Scientist: What surface does the binder cover on this target, a WGR domain-containing protein from Bacillota?

Colleague: In the models it lies across a set of beta strands and reaches a neighboring stretch of helix. The target sequence may be just one domain of the protein.

Scientist: Here is the target sequence: MRKTLIYKKRVQDETGREYILWYSLVIRVAEHGRIYGVEIEKTNEYGRQERALIAGISEEKKETQYFLERLWCGAAMPAELNALYDDYIGEKEWQDDRGIYAAC

And here is the starting design, a minibinder of 69 residues: MTIDELLDLFEELDDRLSPEQLEEFAAADARYDRAFKRVPGSPGSSDPEARAILERYADELRRMLEAAA

Folding the sequences together gives this model.
């Protein structure tokens, strides 16, 4: 399984402390080719890290890149990843029904 | 180079590299991951410094692919 950093974002919390969000694409060899996932990493100014991973989102890299871009635009936190993925899947089912995509 | 083109290059490398070359690939990936962490921009953005690092990474990967041929 390969991980490549694609986006990062510097964010301040309500107390003014900075942290960095790292958004990586994850690539795994699956039965029928490549399957793509995402990882969010949060590091604070003291070096403490939080991570969340969904390893197998889609065999379509464009779909996974799109989801990763949405996470980055929204400054998604590691703790939010699973809920945001559930929301994304629900939105995609609605969008496929109507051909509409959410934008950043 | 686009991120899409980089992913295509990764797929070619994974298919063609020997186990020894895959270790070199993993080492290069780690170096360029650290380099991206040190700059303000993202590989997926228009930031010139991040783009330059991405291009150097891609050039190294292409050389590995040629060596595997």
């Amino acid at each position: 399984m390969r991980k490549t950093l694609i986006y990062k974002k510097r964010v301040q919390d309500e107390t003014g402390r900075e942290y960095i969000l790292w958004y990586s694409l994850v690539i795994r060899v699956a039965e029928h080719g490549r399957i793509y996932g995402v990882e969010i990493e949060k590091t604070n100014e003291y070096g403490r890290q939080e991570r969340a991973l969904i390893a197998g989102i889609s065999e379509e890299k464009k779909e996974t890149q799109y989801f990763l871009e949405r996470l980055w635009c929204g400054a998604a936190m590691p703790a939010e990843l699973n809920a945001l993925y559930d929301d994304y899947i629900g939105e995609k089912e609605w969008q496929d029904d109507r051909g509409i995509y959410a934008a950043c | 180079m686009t991120i899409d083109e980089l992913l295509d290059l990764f797929e070619e490398l994974d298919d063609r590299l020997s186990p020894e070359q895959l270790e070199e690939f993993a080492a290069a990936d780690a170096r360029y991951d650290r380099a991206f962490k040190r700059v303000p921009g993202s590989p997926g953005s228009s930031d010139p410094e991040a783009r330059a690092i991405l291009e150097r990474y891609a050039d190294e990967l292409r050389r590995m692919l040629e060596a595997a041929a």

What are the comparisons based on?

Colleague: Every structure and every verdict on binding is computed, not measured. Each mutant is ranked against the reference, meaning the best design up to that point.

Scientist: Begin with aspartate 4 to tyrosine, in the binder's first helix.

Colleague: Predicted binding is about the same. A small acid gives way to a large aromatic ring, but neither version can be placed reliably on the target, so there are no contacts to compare. The starting design remains the reference.

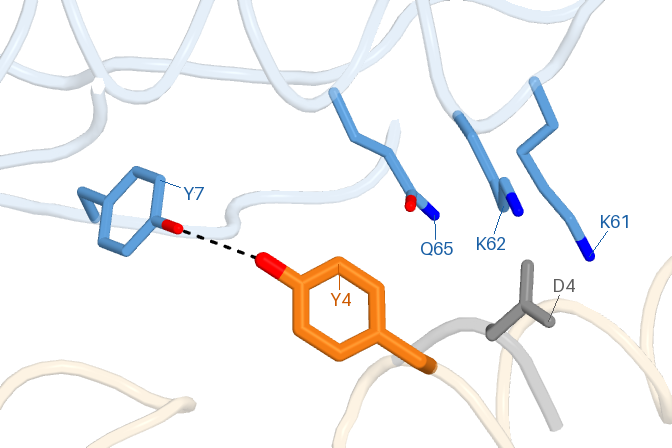
Aspartate 4 to tyrosine, with the old side chain in gray, the new one in orange, and target Tyr7, Lys61, Lys62 and Gln65 in blue. Here and below, any dashes link polar atoms that lie close in one sampled model; a bond that most other predictions lack is treated as absent in the text.

Scientist: What about phenylalanine 36 to glutamine, in the second helix?

Colleague: That is a predicted gain. The binder now takes a well-defined position, in which its Gln36 makes a backbone hydrogen bond with target Lys8. A flexible polar side chain may suit this spot better than a bulky ring, though a backbone bond alone doesn't explain the preference. This mutant becomes the reference.

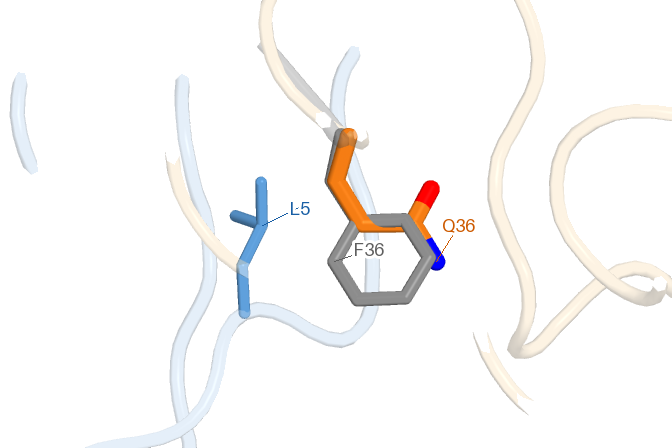
Phenylalanine 36 to glutamine, shown with target Leu5.

Scientist: How does serine 42 to alanine fare, in the loop after that helix?

Colleague: Predicted affinity falls sharply. Binder Ser42 rests against target Tyr7 in the reference, and with alanine the whole placement becomes uncertain. Only a hydroxyl is removed, so I infer that it matters, perhaps for holding the loop in shape. Serine stays.

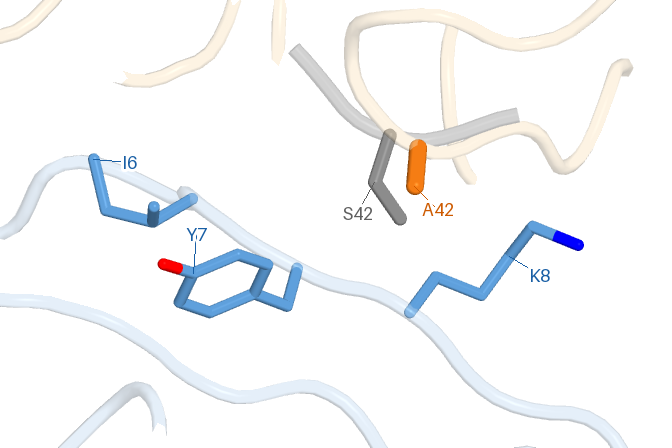
Serine 42 to alanine, with target Ile6, Tyr7 and Lys8.

Scientist: Back in the second helix, what does glutamine 36 to tryptophan do?

Colleague: It is expected to hurt. The complex in which Gln36 bonds to target Lys8 gives way to an unreliable one. Both phenylalanine and tryptophan rank below glutamine, which suggests that aromatic bulk fits poorly here. Gln36 is kept.

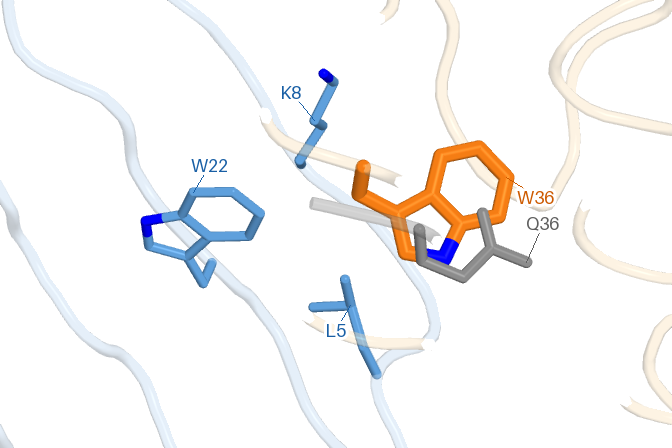
Glutamine 36 to tryptophan, with target Leu5, Lys8 and Trp22.

Scientist: And aspartate 8 to glutamate, in the first helix?

Colleague: Predicted binding is much weaker. Binder Asp8 forms a salt bridge with target Lys61, whereas the mutant has no trustworthy arrangement on the target. The charge is unchanged, so the extra methylene may put the carboxylate in a less useful place.

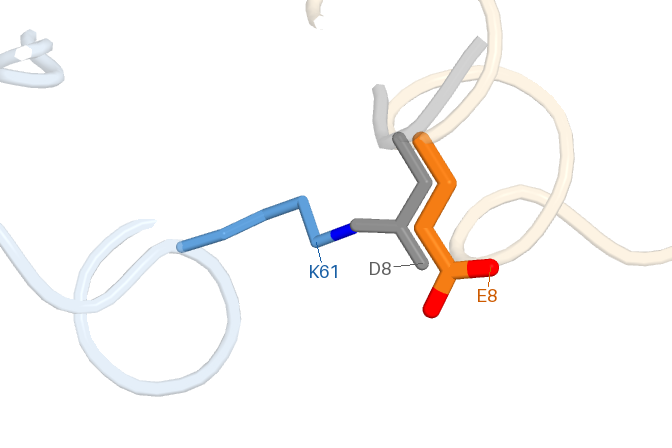
Aspartate 8 to glutamate, beside target Lys61.

Scientist: What happens with aspartate 29 to glutamine, in the second helix?

Colleague: There is a large predicted loss. Binder Asp29 only grazes target Lys3, yet with a longer, neutral amide the binder's position is in doubt. So slight a contact doesn't explain the result, although a short acid might be useful near the target's basic residues.

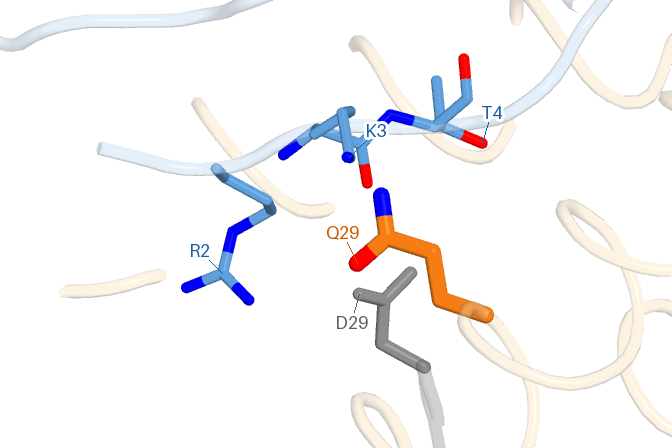
Aspartate 29 to glutamine, overlaid on the reference pose, with target Arg2, Lys3 and Thr4.

Scientist: Take valine 39 to leucine, in the loop.

Colleague: Predicted affinity falls. Binder Val39 makes a backbone hydrogen bond with target Lys8, and the leucine mutant cannot be positioned with confidence. Valine branches close to the main chain and restricts its shape, which may help present that bond. The reference keeps valine.

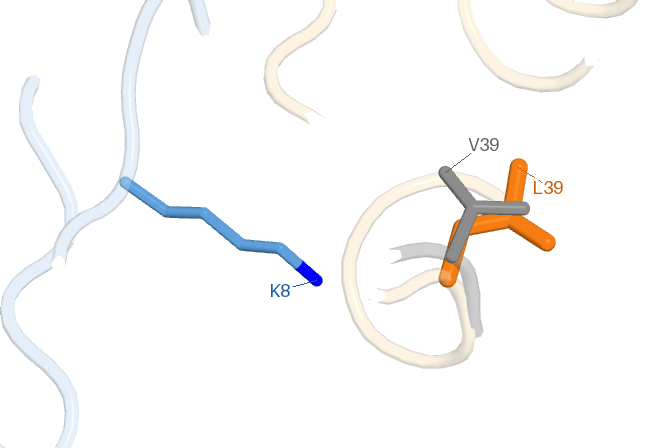
Valine 39 to leucine, with target Lys8.

Scientist: Further along the loop, how about glycine 44 to isoleucine?

Colleague: Predicted binding is weaker. Binder Gly44 shares a main-chain hydrogen bond with target Ile6, while isoleucine instead lies against target Ile6 and Tyr7. Elsewhere, binder Asp29 gains a hydrogen bond to target Thr4, but binder Leu7 loses touch with target Ile27, as does binder Ser45 with target Trp72. The added packing apparently fails to make up for what is disturbed, and glycine stays.

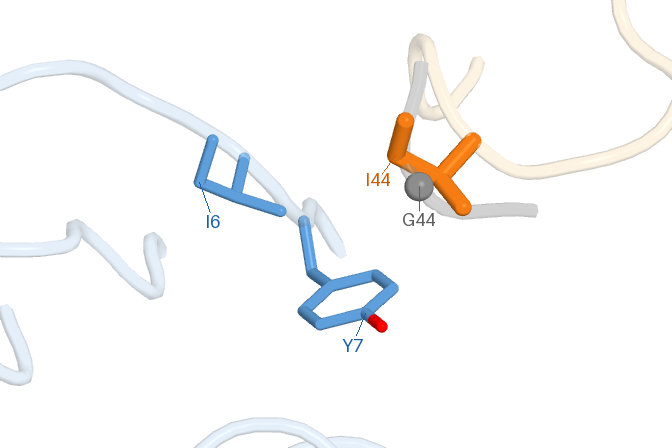
Glycine 44 to isoleucine, with target Ile6 and Tyr7.

Scientist: What does aspartate 29 to glutamate give?

Colleague: It is expected to hurt a great deal. Asp29's light touch on target Lys3 again offers little explanation, and the mutant's placement is too uncertain to read. Since glutamate keeps the charge and shares glutamine's length, side-chain length looks like a common problem.

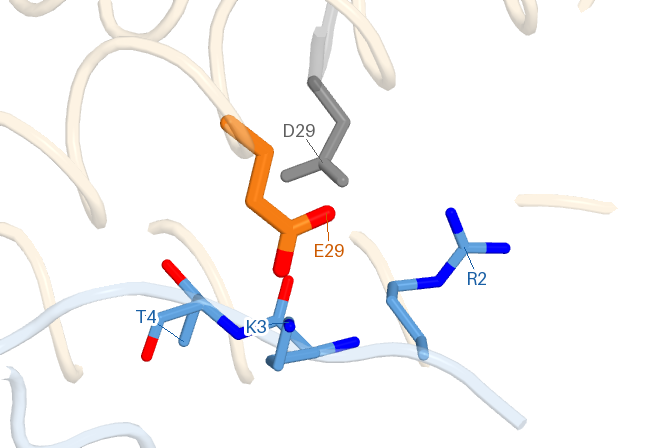
Aspartate 29 to glutamate, overlaid on the reference pose, with target Arg2, Lys3 and Thr4.

Scientist: In the first helix, what about aspartate 14 to tyrosine?

Colleague: The predicted loss is large. Binder Asp14 pairs with target Arg2 in a salt bridge, which a neutral ring cannot supply, and no dependable complex emerges for the mutant. Lost charge, added bulk or both could be responsible.

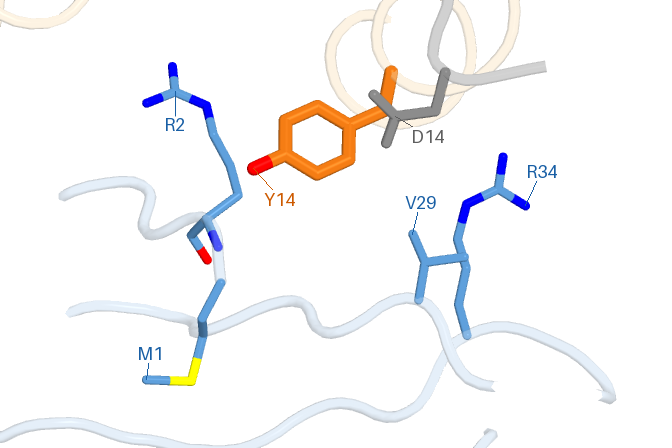
Aspartate 14 to tyrosine, with target Met1, Arg2, Val29 and Arg34.

Scientist: How does aspartate 8 to threonine compare with the reference?

Colleague: Its predicted binding is weaker. Threonine is short and polar but has no charge to offer target Lys61, and the binding mode becomes unclear. Taken with the glutamate mutant, this suggests that position 8 needs both the charge and the reach of aspartate.

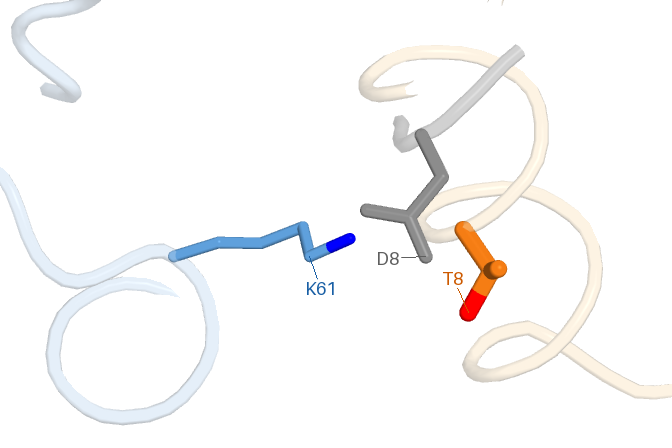
Aspartate 8 to threonine, beside target Lys61.

Scientist: And glycine 41 to proline, in the loop?

Colleague: Predicted affinity drops steeply. Binder Gly41 makes only glancing contact with target Lys8, and the mutant has no settled position, so the contacts say little. Glycine allows backbone angles that proline's ring forbids, and the loop may depend on them.

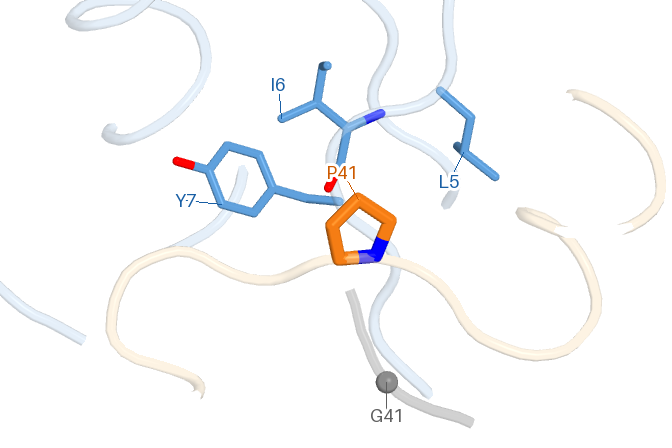
Glycine 41 to proline, overlaid on the reference pose, with target Leu5, Ile6 and Tyr7.

Scientist: What comes of aspartate 4 to valine?

Colleague: A large predicted loss. In the reference, binder Asp4 sits against target Lys61, while with valine the interface is no longer credibly modelled. An acid may suit the nearby lysine, and valine is also a poor helix former. Tyrosine made little difference here, but that was in a design whose placement was already uncertain.

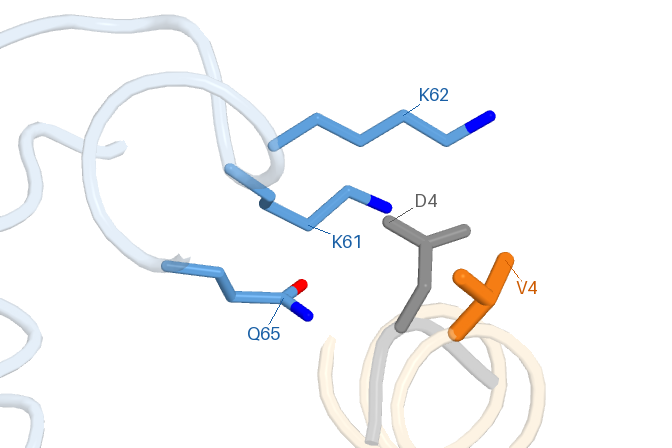
Aspartate 4 to valine, overlaid on the reference pose, with target Lys61, Lys62 and Gln65.

Scientist: Consider aspartate 33 to asparagine, in the second helix.

Colleague: Predicted binding is stronger. Binder Asp33 hardly reaches target Leu5, whereas Asn33 nestles against it and hydrogen bonds to the backbone of target Lys3 and Leu5. An amide can donate hydrogen bonds as well as accept them, which probably suits an exposed strand backbone better than a carboxylate does. Binder Asp29 also comes against target Arg2, and binder Lys37 against target Leu5. The new reference carries Asn33 along with Gln36.

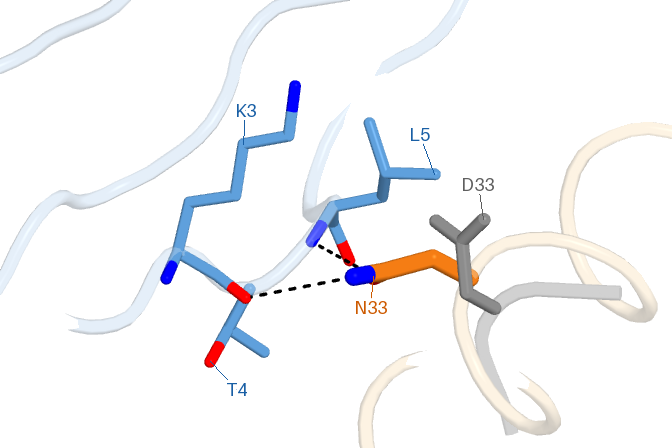
Aspartate 33 to asparagine, with target Lys3, Thr4 and Leu5.

Scientist: What about glutamate 11 to aspartate, in the first helix?

Colleague: Predicted affinity holds roughly level. Binder Glu11 lies against target Arg34, makes a backbone hydrogen bond with it, and hydrogen bonds to target Tyr36. Aspartate keeps the packing and the Tyr36 bond, and forms salt bridges with target Arg34 and Lys61. Binder Asp4 gains a salt bridge to target Lys62, and binder Leu7 a backbone hydrogen bond to target Lys61. In the binder's loop, however, Ser42 loses contact with target Tyr7 and Lys8, and Gly44 loses its bond to target Ile6. These changes seem to cancel, and Glu11 stays.

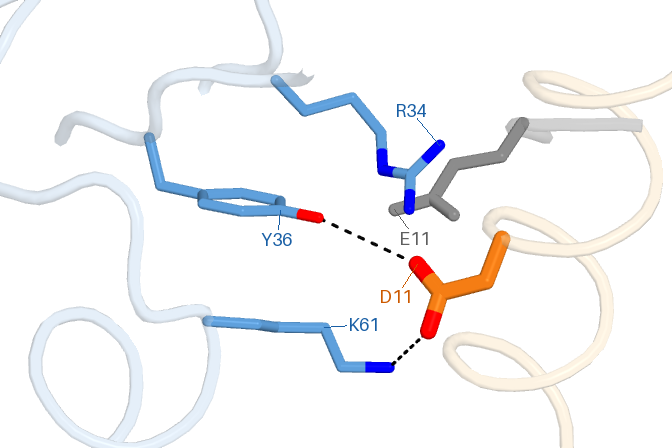
Glutamate 11 to aspartate, with target Arg34, Tyr36 and Lys61.

Scientist: A turn along that helix, how does aspartate 14 to glutamate do?

Colleague: Predicted binding is far weaker. Binder Asp14 now forms salt bridges with target Arg2 and Arg34, and the longer acid leaves the complex unresolved. With tyrosine also unfavorable, I infer that a short acid fits best between these arginines.

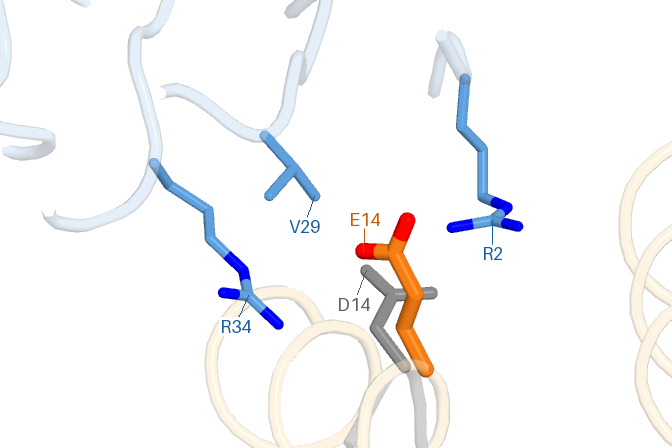
Aspartate 14 to glutamate, overlaid on the reference pose, with target Arg2, Val29 and Arg34.

Scientist: And aspartate 29 to tryptophan?

Colleague: That is expected to hurt badly. Binder Asp29 lies against target Arg2 in this reference, and the mutant finds no reliable fit. Glutamine, glutamate and tryptophan are all larger than aspartate, so limited room is a plausible reason for all three results.

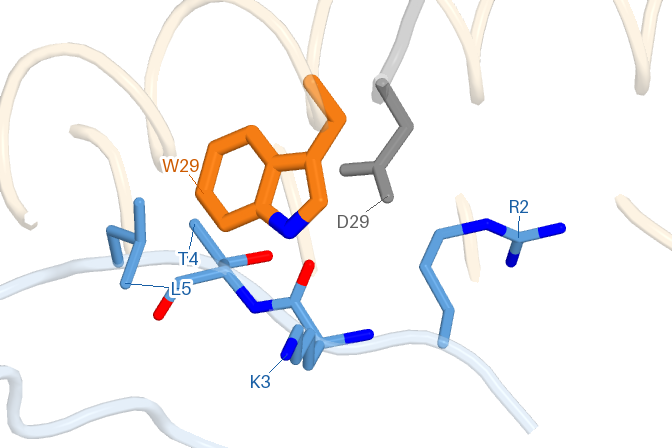
Aspartate 29 to tryptophan, overlaid on the reference pose, with target Arg2, Lys3, Thr4 and Leu5.

Scientist: What does phenylalanine 10 to glutamate do, in the first helix?

Colleague: Predicted affinity rises. Binder Phe10 presses against target Thr4 and Ile27. Glutamate gives up Ile27 but stays against Thr4, hydrogen bonds to it, and forms a salt bridge with target Arg2. It probably makes better use of these polar neighbors than a ring can. New packing also joins binder Leu7 to target Ile6, binder Asp14 to target Arg34, and binder Pro43 to target Tyr7. Meanwhile binder Glu11 loses its bond to target Tyr36, and binder Ser42 its packing with target Tyr7 and Lys8. Glu10 is carried into the reference.

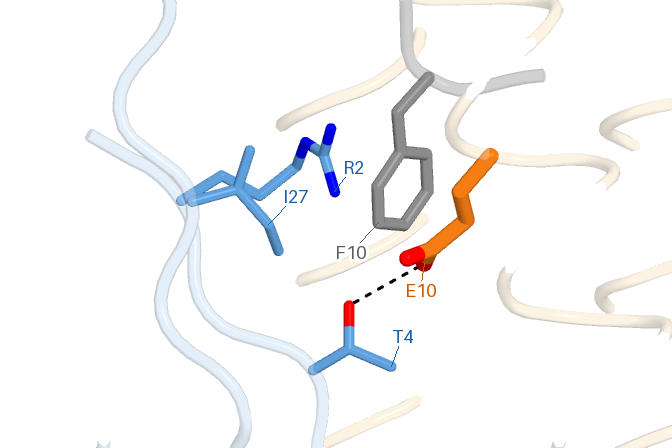
Phenylalanine 10 to glutamate, with target Arg2, Thr4 and Ile27.

Scientist: With Glu10 next door, how does glutamate 11 to aspartate fare?

Colleague: Predicted binding is essentially unchanged. Either acid rests against target Arg34 and forms salt bridges with it and target Lys61. Aspartate adds packing against Lys61 and a hydrogen bond to target Tyr36, without ranking higher. The shared charge pairing may be what counts, and the reference keeps Glu11.

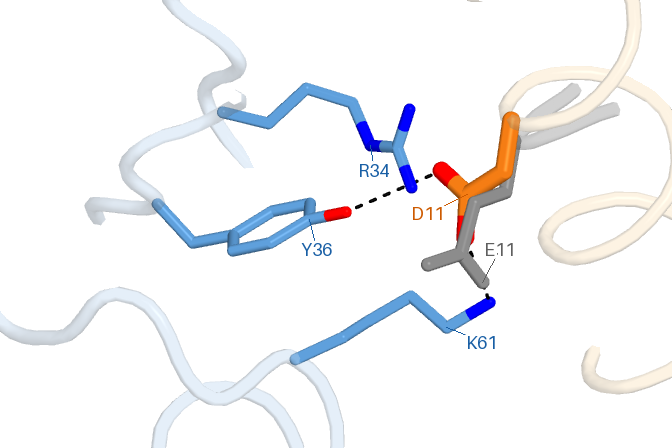
Glutamate 11 to aspartate in the Glu10 design, with target Arg34, Tyr36 and Lys61.

Scientist: Which design ranks best overall?

Colleague: The one combining phenylalanine 36 to glutamine, aspartate 33 to asparagine and phenylalanine 10 to glutamate. Its predicted binding is far stronger than the starting design's, and its interface is modelled with confidence.

Its sequence is: MTIDELLDLEEELDDRLSPEQLEEFAAADARYNRAQKRVPGSPGSSDPEARAILERYADELRRMLEAAA

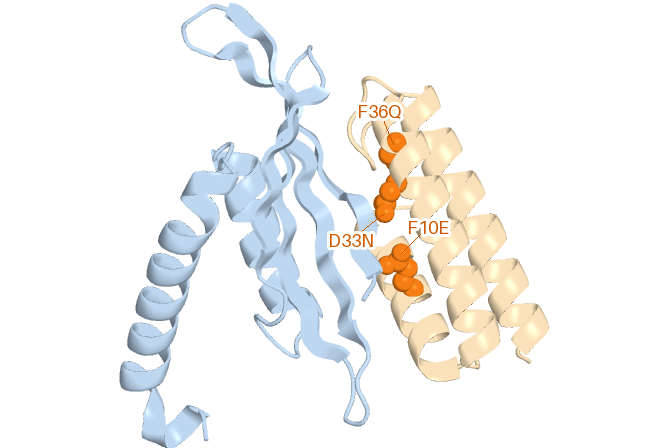
The whole final complex, with the target in pale blue, the binder in pale orange, and the side chains that differ from the start as orange spheres.

Scientist: So what does this target want from a binder?

Colleague: The predictions favor an acidic face on the first helix, matched to the target's basic residues. Binder Asp8 pairs with target Lys61, Glu10 and Asp14 with target Arg2, Glu11 with target Arg34 and Lys61, and Asp15 with target Arg34. Positions 8 and 14 favor the shorter aspartate, while 11 accepts either acid. Alongside them, binder Asp4 hydrogen bonds to target Gln65, and binder Ile3 and Leu7 provide hydrophobic contact with target Ile6, although those two positions are not varied here.

On the second helix, the models favor a small acid at 29, near target Arg2 and Thr4, and an amide at 33 to bond with the target's strand backbone. Binder Phe25, Tyr32 and Lys37 extend that surface, with Lys37 pairing with target Glu41. Glutamine is preferred to an aromatic ring at 36, even though it is not among the final contacts. The loop meets target Lys8 through hydrogen bonds involving the backbone, and ranks best with Val39, Gly41, Ser42 and Gly44 retained.

The predictions argue against lengthening or replacing the aspartates at 8, 14 and 29, putting valine at 4, and stiffening or enlarging the loop's glycines. On this surface they favor a side chain with the appropriate reach as well as the appropriate charge.